User: The target is superoxide dismutase [Fe] from Methanothermobacter marburgensis.

Target sequence: MEKKFYELPELPYPYDALEPYISEEQLRIHHEKHHQAYVDGANGVLRKLDDARENGEEVDIKAALKELSFHVGGYVLHLFFWGNMGPADECGGEPDGRLAEYIEKDFGSFQRFKKEFSQAAVSAEGSGWAVLTYCQRTDRLFIMQVEKHNVNVIPHFRILMVLDVWEHAYYIDYRNVRPDYVEAFWNIVNWKEVEKRFDDLF

Starting nanobody: QVQLQESGGGLVQAGGSLRLSCTTSGFTSSIRPISWFRQAPGEEREFVGRIFTDDGETRYADSVKGRFTISRDNAKNTFYLQMNSLKTEDTAVYYCAALERKTAKVYWGQGTQVTVSS

The two are predicted to dock like this:
Amino acid sequence: MEKKFYELPELPYPYDALEPYISEEQLRIHHEKHHQAYVDGANGVLRKLDDARENGEEVDIKAALKELSFHVGGYVLHLFFWGNMGPADECGGEPDGRLAEYIEKDFGSFQRFKKEFSQAAVSAEGSGWAVLTYCQRTDRLFIMQVEKHNVNVIPHFRILMVLDVWEHAYYIDYRNVRPDYVEAFWNIVNWKEVEKRFDDLF
Amino acid sequence: QVQLQESGGGLVQAGGSLRLSCTTSGFTSSIRPISWFRQAPGEEREFVGRIFTDDGETRYADSVKGRFTISRDNAKNTFYLQMNSLKTEDTAVYYCAALERKTAKVYWGQGTQVTVSS
């Protein structure tokens, strides 16, 4: 049986669909170069491990597993990221249904949730992500602040929405002004996708 | 009240030149980028070019590179799209758009028609 490897997915919309909030240039480079690099990095480690196992060879396992975690984390987070955004004329605003009820329950209001999520995104040290998650054990929504792609990840929390705050995600359009990028994100959130991700857990 | 006003559109022969203006008013904070878009009948809106108000950097769509230039007049809050070597495929309604820095609100002008005849 052949082993499967990671593949760069097609975006769910054209490269100019998020204009003017995220430029076509930004989105194309982010997808074609950065996301592709995580695919290549993850597969490179997988092949290195496969070859070593087949040939009975030694591998620096500590280094290999750190690289794998980083590259697979980058791959997966970007996959979520593309899916939870869309054109402003179809996206943005506020969620409906169960997700809206849980945001009210767990954060007090959408406005409070938006403020806390935005603060998490702006304050992430260096390269990272702000992530909306669901904890099944406590039946609660949580905001998770991820460093890189794989640090401060809480096990078993289910990812609902991600916002990439690596400089490569916004520097072409927003330069060093991450807060402006974070504010723009709210105009292009695909709440239908986030709602579906949440509803699928029940 | 925030407003963008395009002007300078018209009829021009292929190979000719035209300069569009976008005058901005009523913004409460610095505008971050000013972008030009165009839309031909039956087609989707297409990015043309962008100027960043903080450092003056510009970006252009591949289809207009070397022919179109964006500039600004700081004293008048006016941005220009200089279009040279016009082609019939440049025929469209041209819009300017402004992203207001702290609110992330996007404001669009009403557009100005550019028609390039062969």
């Amino acid at each position: 049986m052949e082993k499967k490897f990671y593949e760069l997915p097609e975006l769910p919309y054209p490269y100019d669909a998020l204009e003017p909030y995220i430029s076509e240039e930004q989105l194309r480079i982010h997808h074609e170069k950065h996301h592709q690099a995580y695919v290549d990095g993850a597969n490179g480690v997988l092949r290195k491990l496969d070859d070593a196992r087949e040939n009975g060879e030694e591998v620096d396992i500590k280094a290999a597993l750190k690289e794998l975690s980083f590259h697979v984390g980058g791959y997966v987070l970007h996959l979520f990221f593309w899916g939870n955004m869309g054109p402003a004329d179809e996206c943005g605003g506020e969620p409906d249904g169960r997700l809206a009820e849980y945001i009210e329950k767990d954060f007090g209001s959408f406005q409070r949730f938006k403020k806390e999520f935005s603060q998490a995104a702006v304050s992430a040290e260096g390269s990272g992500w702000a992530v909306l998650t669901y904890c099944q054990r406590t039946d609660r929504l949580f905001i998770m602040q991820v460093e890189k792609h794989n640090v401060n990840v809480i096990p078993h929390f289910r990812i609902l929405m991600v916002l990439d705050v690596w400089e490569h995600a916004y520097y072409i359009d927003y330069r060093n002004v991450r807060p402006d990028y974070v504010e723009a994100f709210w105009n292009i959130v695909n709440w239908k996708e986030v709602e579906k991700r949440f509803d699928d857990l029940f | 009240q925030v407003q963008l006003q395009e002007s300078g559109g018209g009829l021009v022969q292929a190979g000719g030149s035209l300069r569009l203006s976008c005058t901005t008013s009523g913004f409460t904070s610095s505008i971050r980028p000013i972008s030009w878009f165009r839309q031909a009948p039956g087609e989707e809106r297409e990015f043309v070019g962008r100027i960043f108000t903080d450092d003056g950097e510009t970006r252009y769509a591949d289809s207009v590179k070397g022919r179109f230039t964006i500039s600004r007049d700081n004293a008048k809050n006016t941005f220009y799209l200089q279009m040279n070597s016009l082609k019939t495929e440049d025929t469209a309604v041209y819009y300017c758009a402004a992203l207001e820095r702290k609110t992330a609100k996007v404001y669009w002008g009403q557009g100005t028609q550019v028609t390039v005849s062969s």

Expert: All structures and binding outcomes here are computed predictions, not assay measurements.

User: True or false: the Arg32Phe, Phe52Asp mutant is predicted to bind less tightly than the starting nanobody, our reference.

Expert: False; it is predicted to bind far more tightly and becomes the reference. In CDR1, Arg32 gives up contact with target Val177 and a salt bridge to Asp180; in CDR2, Phe52 gives up target Asp173 and Arg175. Neither replacement makes a lasting contact, but framework Phe47 now meets target Asp16 and Glu19. The binder may settle into a better position, though neither mutation can be credited alone.

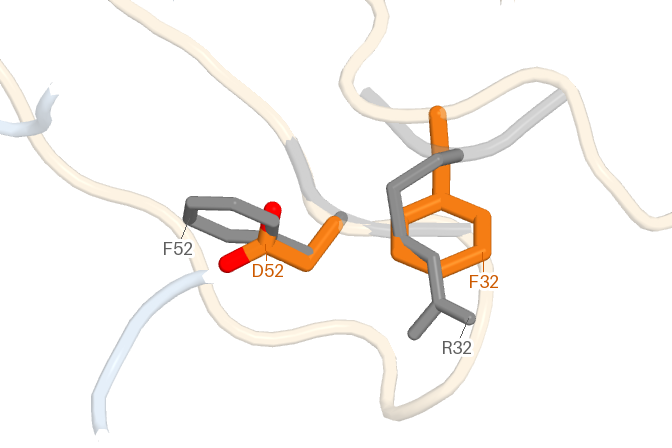
Arg32Phe and Phe52Asp, with the old binder overlaid on the new pose: old side chains are gray, new ones orange, and target residues, here too distant to draw, blue. The close-ups each come from a single predicted structure, whose polar contacts are dashed; the discussion ignores those that don't recur across predictions.

User: Could Phe32Leu with Lys102Arg weaken the predicted interaction?

Expert: Yes, it likely weakens it greatly, so the reference stays. Neither side chain at binder position 32 holds the target, and either residue at CDR3 position 102 only grazes target Asp180 and Glu183. These contacts don't explain the loss.

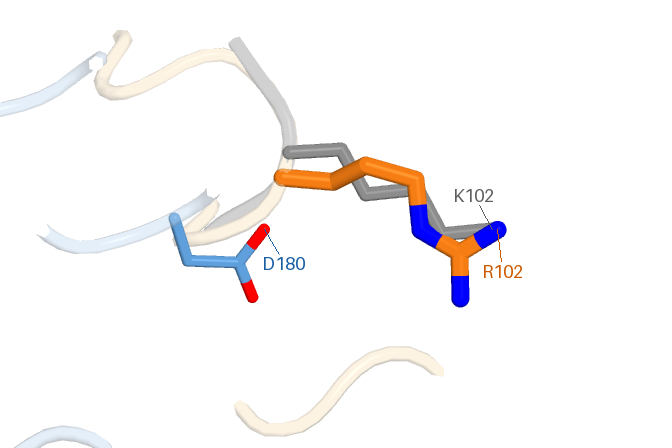
Lys102Arg beside target Asp180.

User: Are Arg50Tyr and Leu99Tyr likely to make the binder stickier?

Expert: No, it is predicted to be far less sticky, and both are dropped. In the reference, CDR2 Arg50 forms a salt bridge with target Glu19, while CDR3 Leu99 rests against target Pro20 and Tyr21. The mutant cannot be placed reliably. Lost charge, added bulk or both could be responsible.

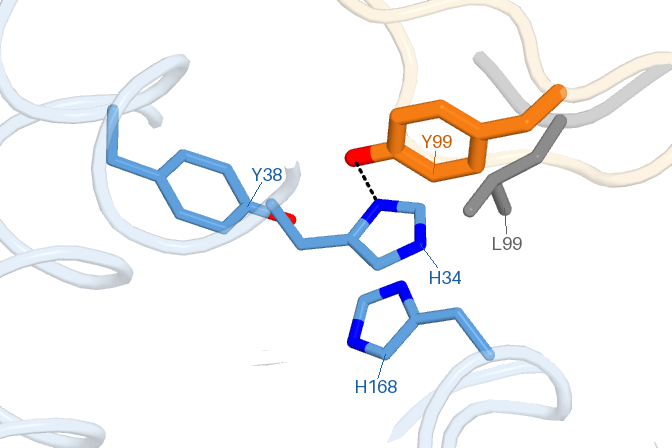
Leu99Tyr with target His34, Tyr38 and His168, the old binder overlaid on the new pose.

User: Should I expect Pro33Tyr with Lys102Gly to leave binding intact, or change it?

Expert: Expect a large change for the worse; the reference stands. Binder Pro33 only brushes target Pro20, and binder Lys102 is similarly peripheral, yet the mutant has no dependable bound arrangement. Such light contacts don't reveal which mutation is at fault.

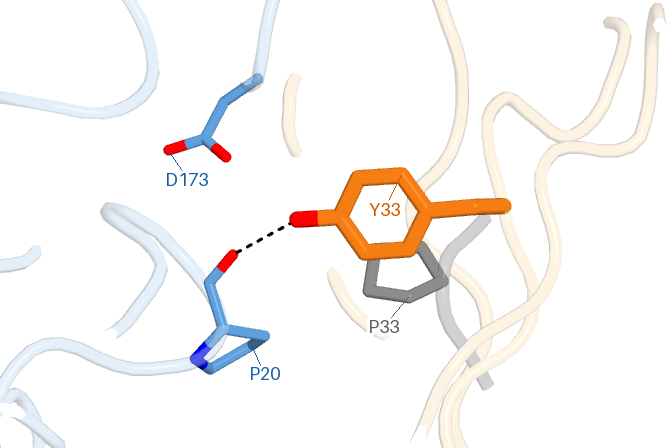
Pro33Tyr near target Pro20 and Asp173.

User: True or false: Ala104Gly is predicted to bind less tightly than the reference.

Expert: True, far less tightly in the prediction, so alanine stays. In CDR3, Ala104 nestles against the target's helical Glu183 and Ala184, and its backbone hydrogen-bonds to target Asn187. Glycine keeps that bond but loses the packing, suggesting that the methyl group matters, perhaps also by restraining the loop.

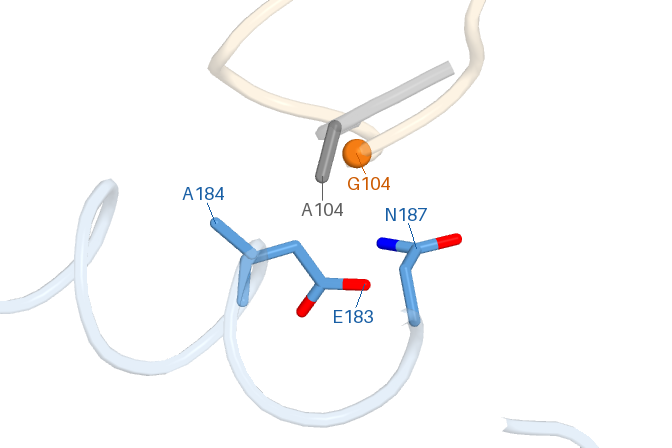
Ala104Gly with target Glu183, Ala184 and Asn187.

User: Could Lys102Tyr weaken the modelled interaction?

Expert: Yes, it likely weakens it severely and is not kept. Binder Lys102 just skims target Asp180 and Glu183, but with tyrosine no trustworthy complex emerges. A rigid aromatic ring may fit poorly beside this acidic stretch.

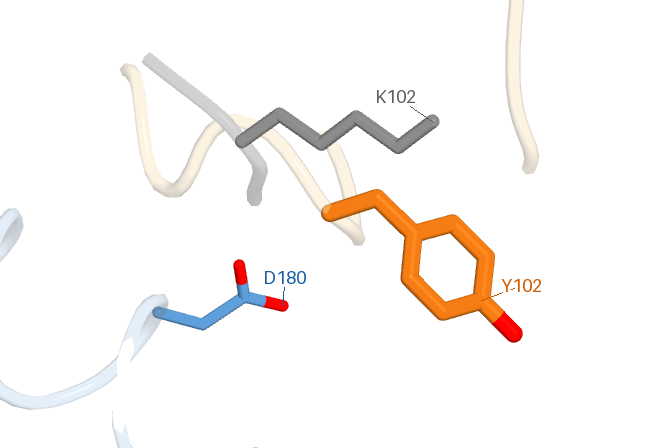
Lys102Tyr beside target Asp180.

User: Is Arg50Gln likely to make the binder stickier?

Expert: No, the prediction is much less sticky, so arginine stays. Neutral glutamine cannot reproduce the salt bridge to target Glu19, and the binder's placement becomes uncertain. Together with the tyrosine mutant, this suggests that the current reference depends on Arg50.

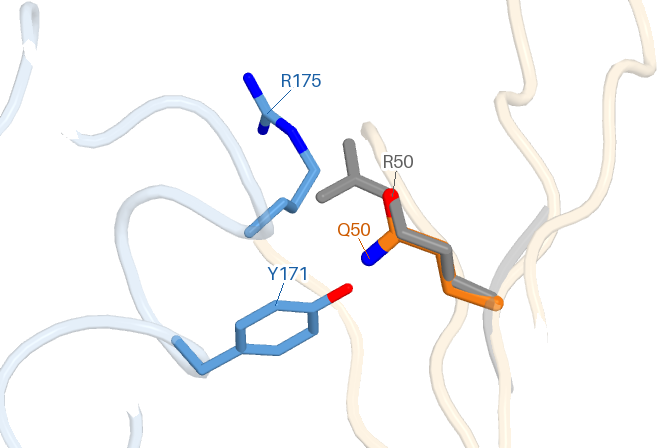
Arg50Gln with target Tyr171 and Arg175, the old binder overlaid on the new pose.

User: Should I expect Glu57Asp with Thr103Ser to preserve binding, or change it?

Expert: Predicted binding probably changes for the worse, so neither is kept. Shortening CDR2 Glu57 removes a close approach to the like-charged target Glu25, and binder Arg50 gains a salt bridge to target Asp173. CDR3 position 103 still grazes target Glu183. These seemingly helpful or neutral shifts don't account for a decline.

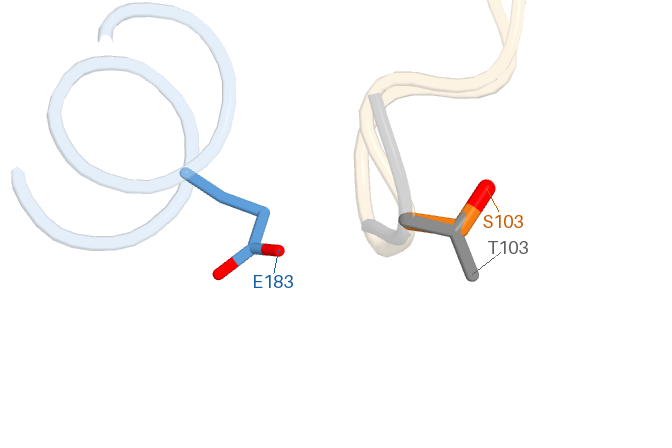
Thr103Ser beside target Glu183.

User: True or false: the Phe32Leu, Asp52Arg mutant is predicted to bind less tightly than the reference.

Expert: False; predicted binding is slightly tighter, and this becomes the reference. Binder position 32 remains disengaged. Unlike the aspartate, binder Arg52 reaches the backbone of target Ile172 and Asp173 and donates hydrogen bonds. Its nearness to positive target Arg175, and the loss of binder Arg50's bridge to target Glu19, may limit the gain. The two mutations' effects aren't separated.

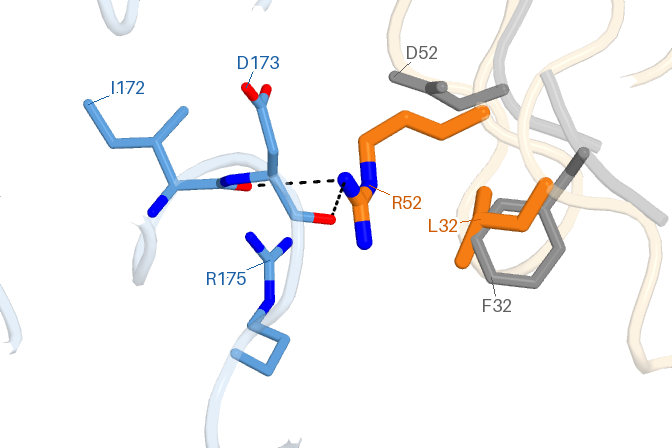
Asp52Arg and Phe32Leu with target Ile172, Asp173 and Arg175.

User: Could Leu99Trp weaken the predicted interaction?

Expert: Yes, likely by a lot, so leucine stays. Binder Leu99 lies against target Tyr21 in this reference, whereas the mutant finds no convincing position. As with tyrosine here, a large ring may overfill a spot suited to leucine.

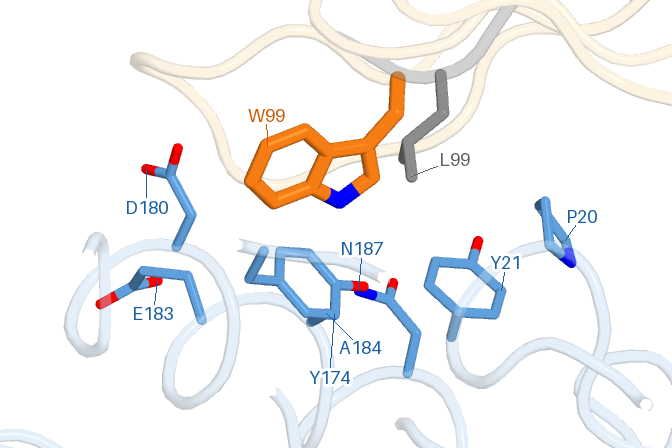
Leu99Trp amid target residues including Pro20, Tyr21 and Tyr174.

User: Is Arg59Ser likely to make the binder stickier?

Expert: Yes, it is predicted to be slightly stickier and becomes the reference. Arg59, in CDR2, leans on target Glu25 and forms a salt bridge with it, while serine makes no persistent contact. The contacts don't explain the gain, though exposed salt bridges often contribute little because water competes for both charges.

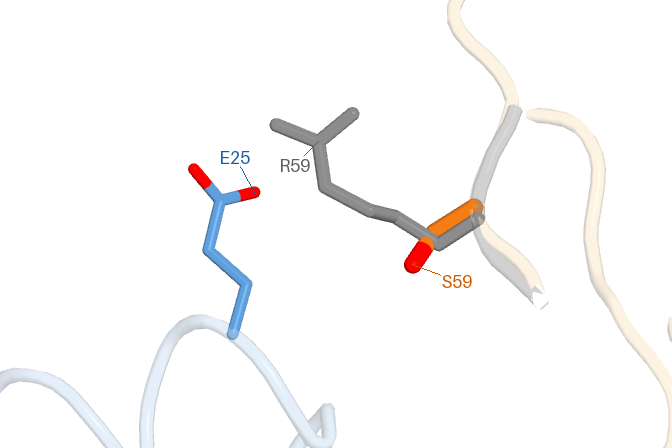
Arg59Ser near target Glu25.

User: Should I expect Pro33Trp with Thr103Asn to leave binding intact, or change it?

Expert: Expect it to become much worse; neither carries forward. Binder Trp33 trades proline's faint contact with target Pro20 for packing against target Asp173, and binder Asn103 brushes target Asn187 as well as Glu183. Other contacts appear too, including binder Leu32 against target Tyr174. Losing proline may reshape CDR1 at a cost these additions cannot repay.

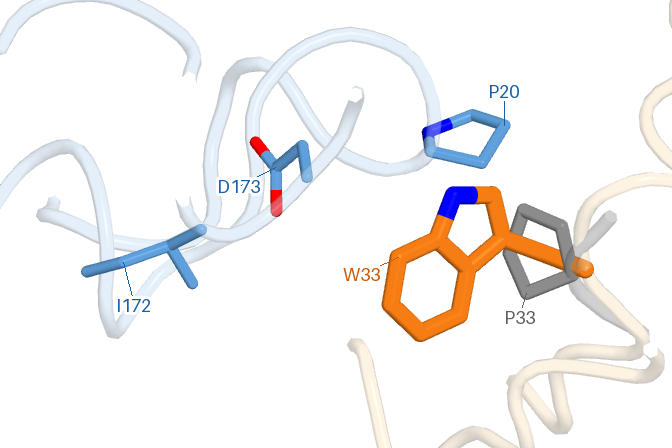
Pro33Trp with target Pro20, Ile172 and Asp173.

User: True or false: Lys102Arg alone is predicted to bind less tightly than the reference.

Expert: False; predicted binding is roughly equal, and the reference is unchanged. Arginine preserves the positive charge and the glancing contact with target Asp180 and Glu183. Binder Arg101 gains a salt bridge to target Asp180 without evident benefit. The earlier loss with Phe32Leu and Lys102Arg therefore seems to depend on the surrounding sequence.

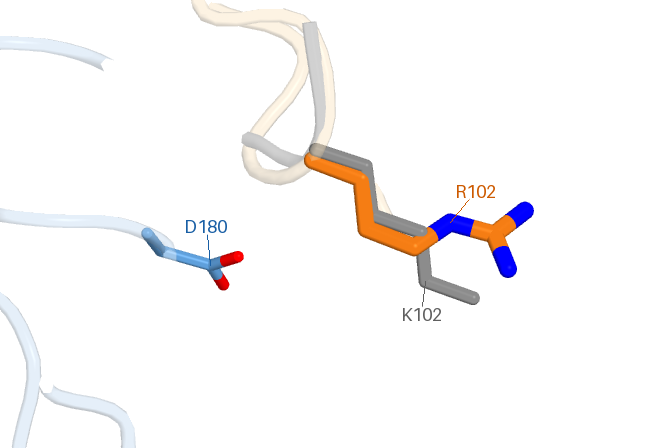
Lys102Arg near target Asp180.

User: Could Arg52Tyr with Arg101Trp weaken the modelled interaction?

Expert: Yes, it likely weakens it sharply, so both arginines stay. Binder Arg52 hydrogen-bonds to the backbone of target Ile172 and Asp173. In CDR3, Arg101 also bonds to that Asp173 backbone and lies along target Tyr174 and Asp180. The mutant has no reliable placement, perhaps because rings cannot match arginine's flexible reach, though either mutation could be responsible.

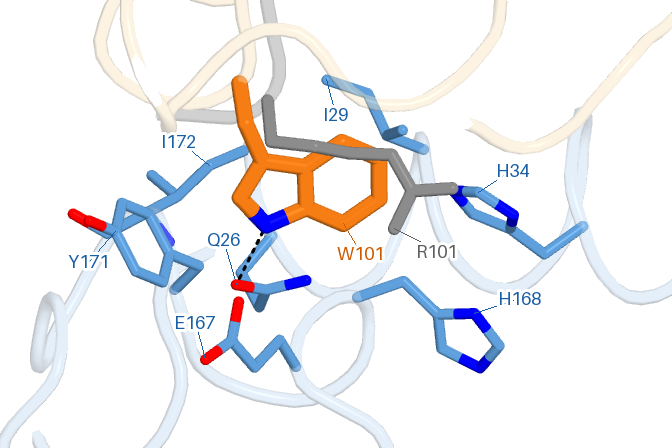
Arg101Trp with target residues including His168, Tyr171 and Ile172, the old binder overlaid on the new pose.

User: Is Pro33Trp alone likely to make the binder stickier?

Expert: No, it is predicted to be less sticky, and proline stays. Tryptophan again meets target Asp173 in place of proline's light touch on Pro20. Meanwhile binder Arg52 loses its hydrogen bond to target Ile172, and binder Arg101 its packing against target Asp180. The bulky ring may unsettle more useful contacts nearby.

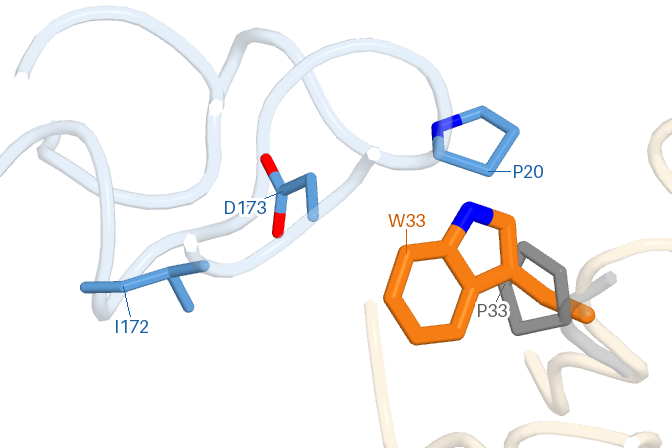
Pro33Trp beside target Pro20, Ile172 and Asp173.

User: Should I expect Lys102Gly with Thr103Ser to leave binding intact, or change it?

Expert: Expect it to stay about intact; the reference remains. Binder Gly102 replaces lysine's marginal contacts with a backbone hydrogen bond to target Asp180, while binder Ser103, like threonine, skims target Glu183. Neither original side chain seems essential. That casts suspicion on Pro33Tyr in the earlier pairing with Lys102Gly, although the reference differs.

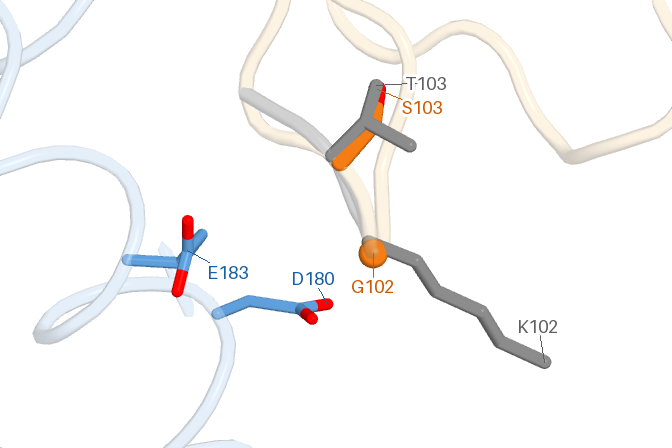
Lys102Gly and Thr103Ser with target Asp180 and Glu183.

User: Which design is best overall, and what does this target want from a binder?

Expert: The best carries Arg32Leu, Phe52Arg and Arg59Ser relative to the start. It is predicted to bind far better, with a confidently modelled interface.

Final sequence: QVQLQESGGGLVQAGGSLRLSCTTSGFTSSILPISWFRQAPGEEREFVGRIRTDDGETSYADSVKGRFTISRDNAKNTFYLQMNSLKTEDTAVYYCAALERKTAKVYWGQGTQVTVSS

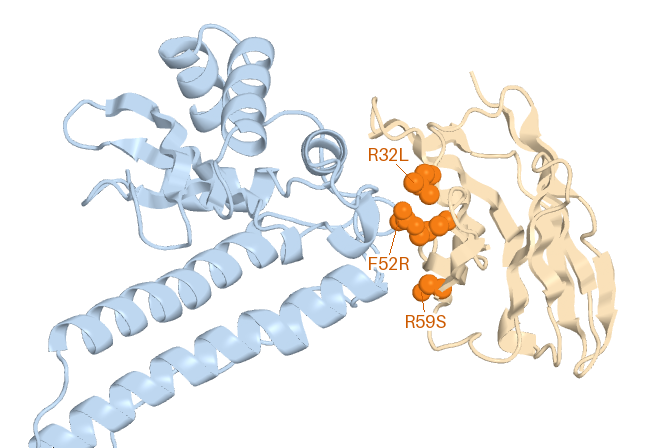
The whole final complex, with the target pale blue, the binder pale orange and side chains that differ from the start as orange spheres.

The predictions favor a hydrophobic binder surface against the target loop holding Asp16, Glu19, Pro20 and Tyr21: aromatic framework Phe37 and Phe47, plus aliphatic Leu99 and Val106. Small Ala104 fits against target Glu183 and Ala184 while its backbone bonds to Asn187. Long hydrogen-bond donors, binder Arg52 and Arg101, reach the target backbone around Asp173, and acidic binder Asp55 pairs with target Arg175.

On the binder, they also favor keeping Pro33 and Arg50, although the latter's bridge to target Glu19 is absent from the best design. Serine suffices at 59, and 102 can accept lysine, arginine or, alongside Ser103, glycine. They disfavor aromatic replacements at 33, 99 and 102, or at 52 and 101 together, and glycine at 104. Preserving this fit appears to matter more than adding bulk or salt bridges.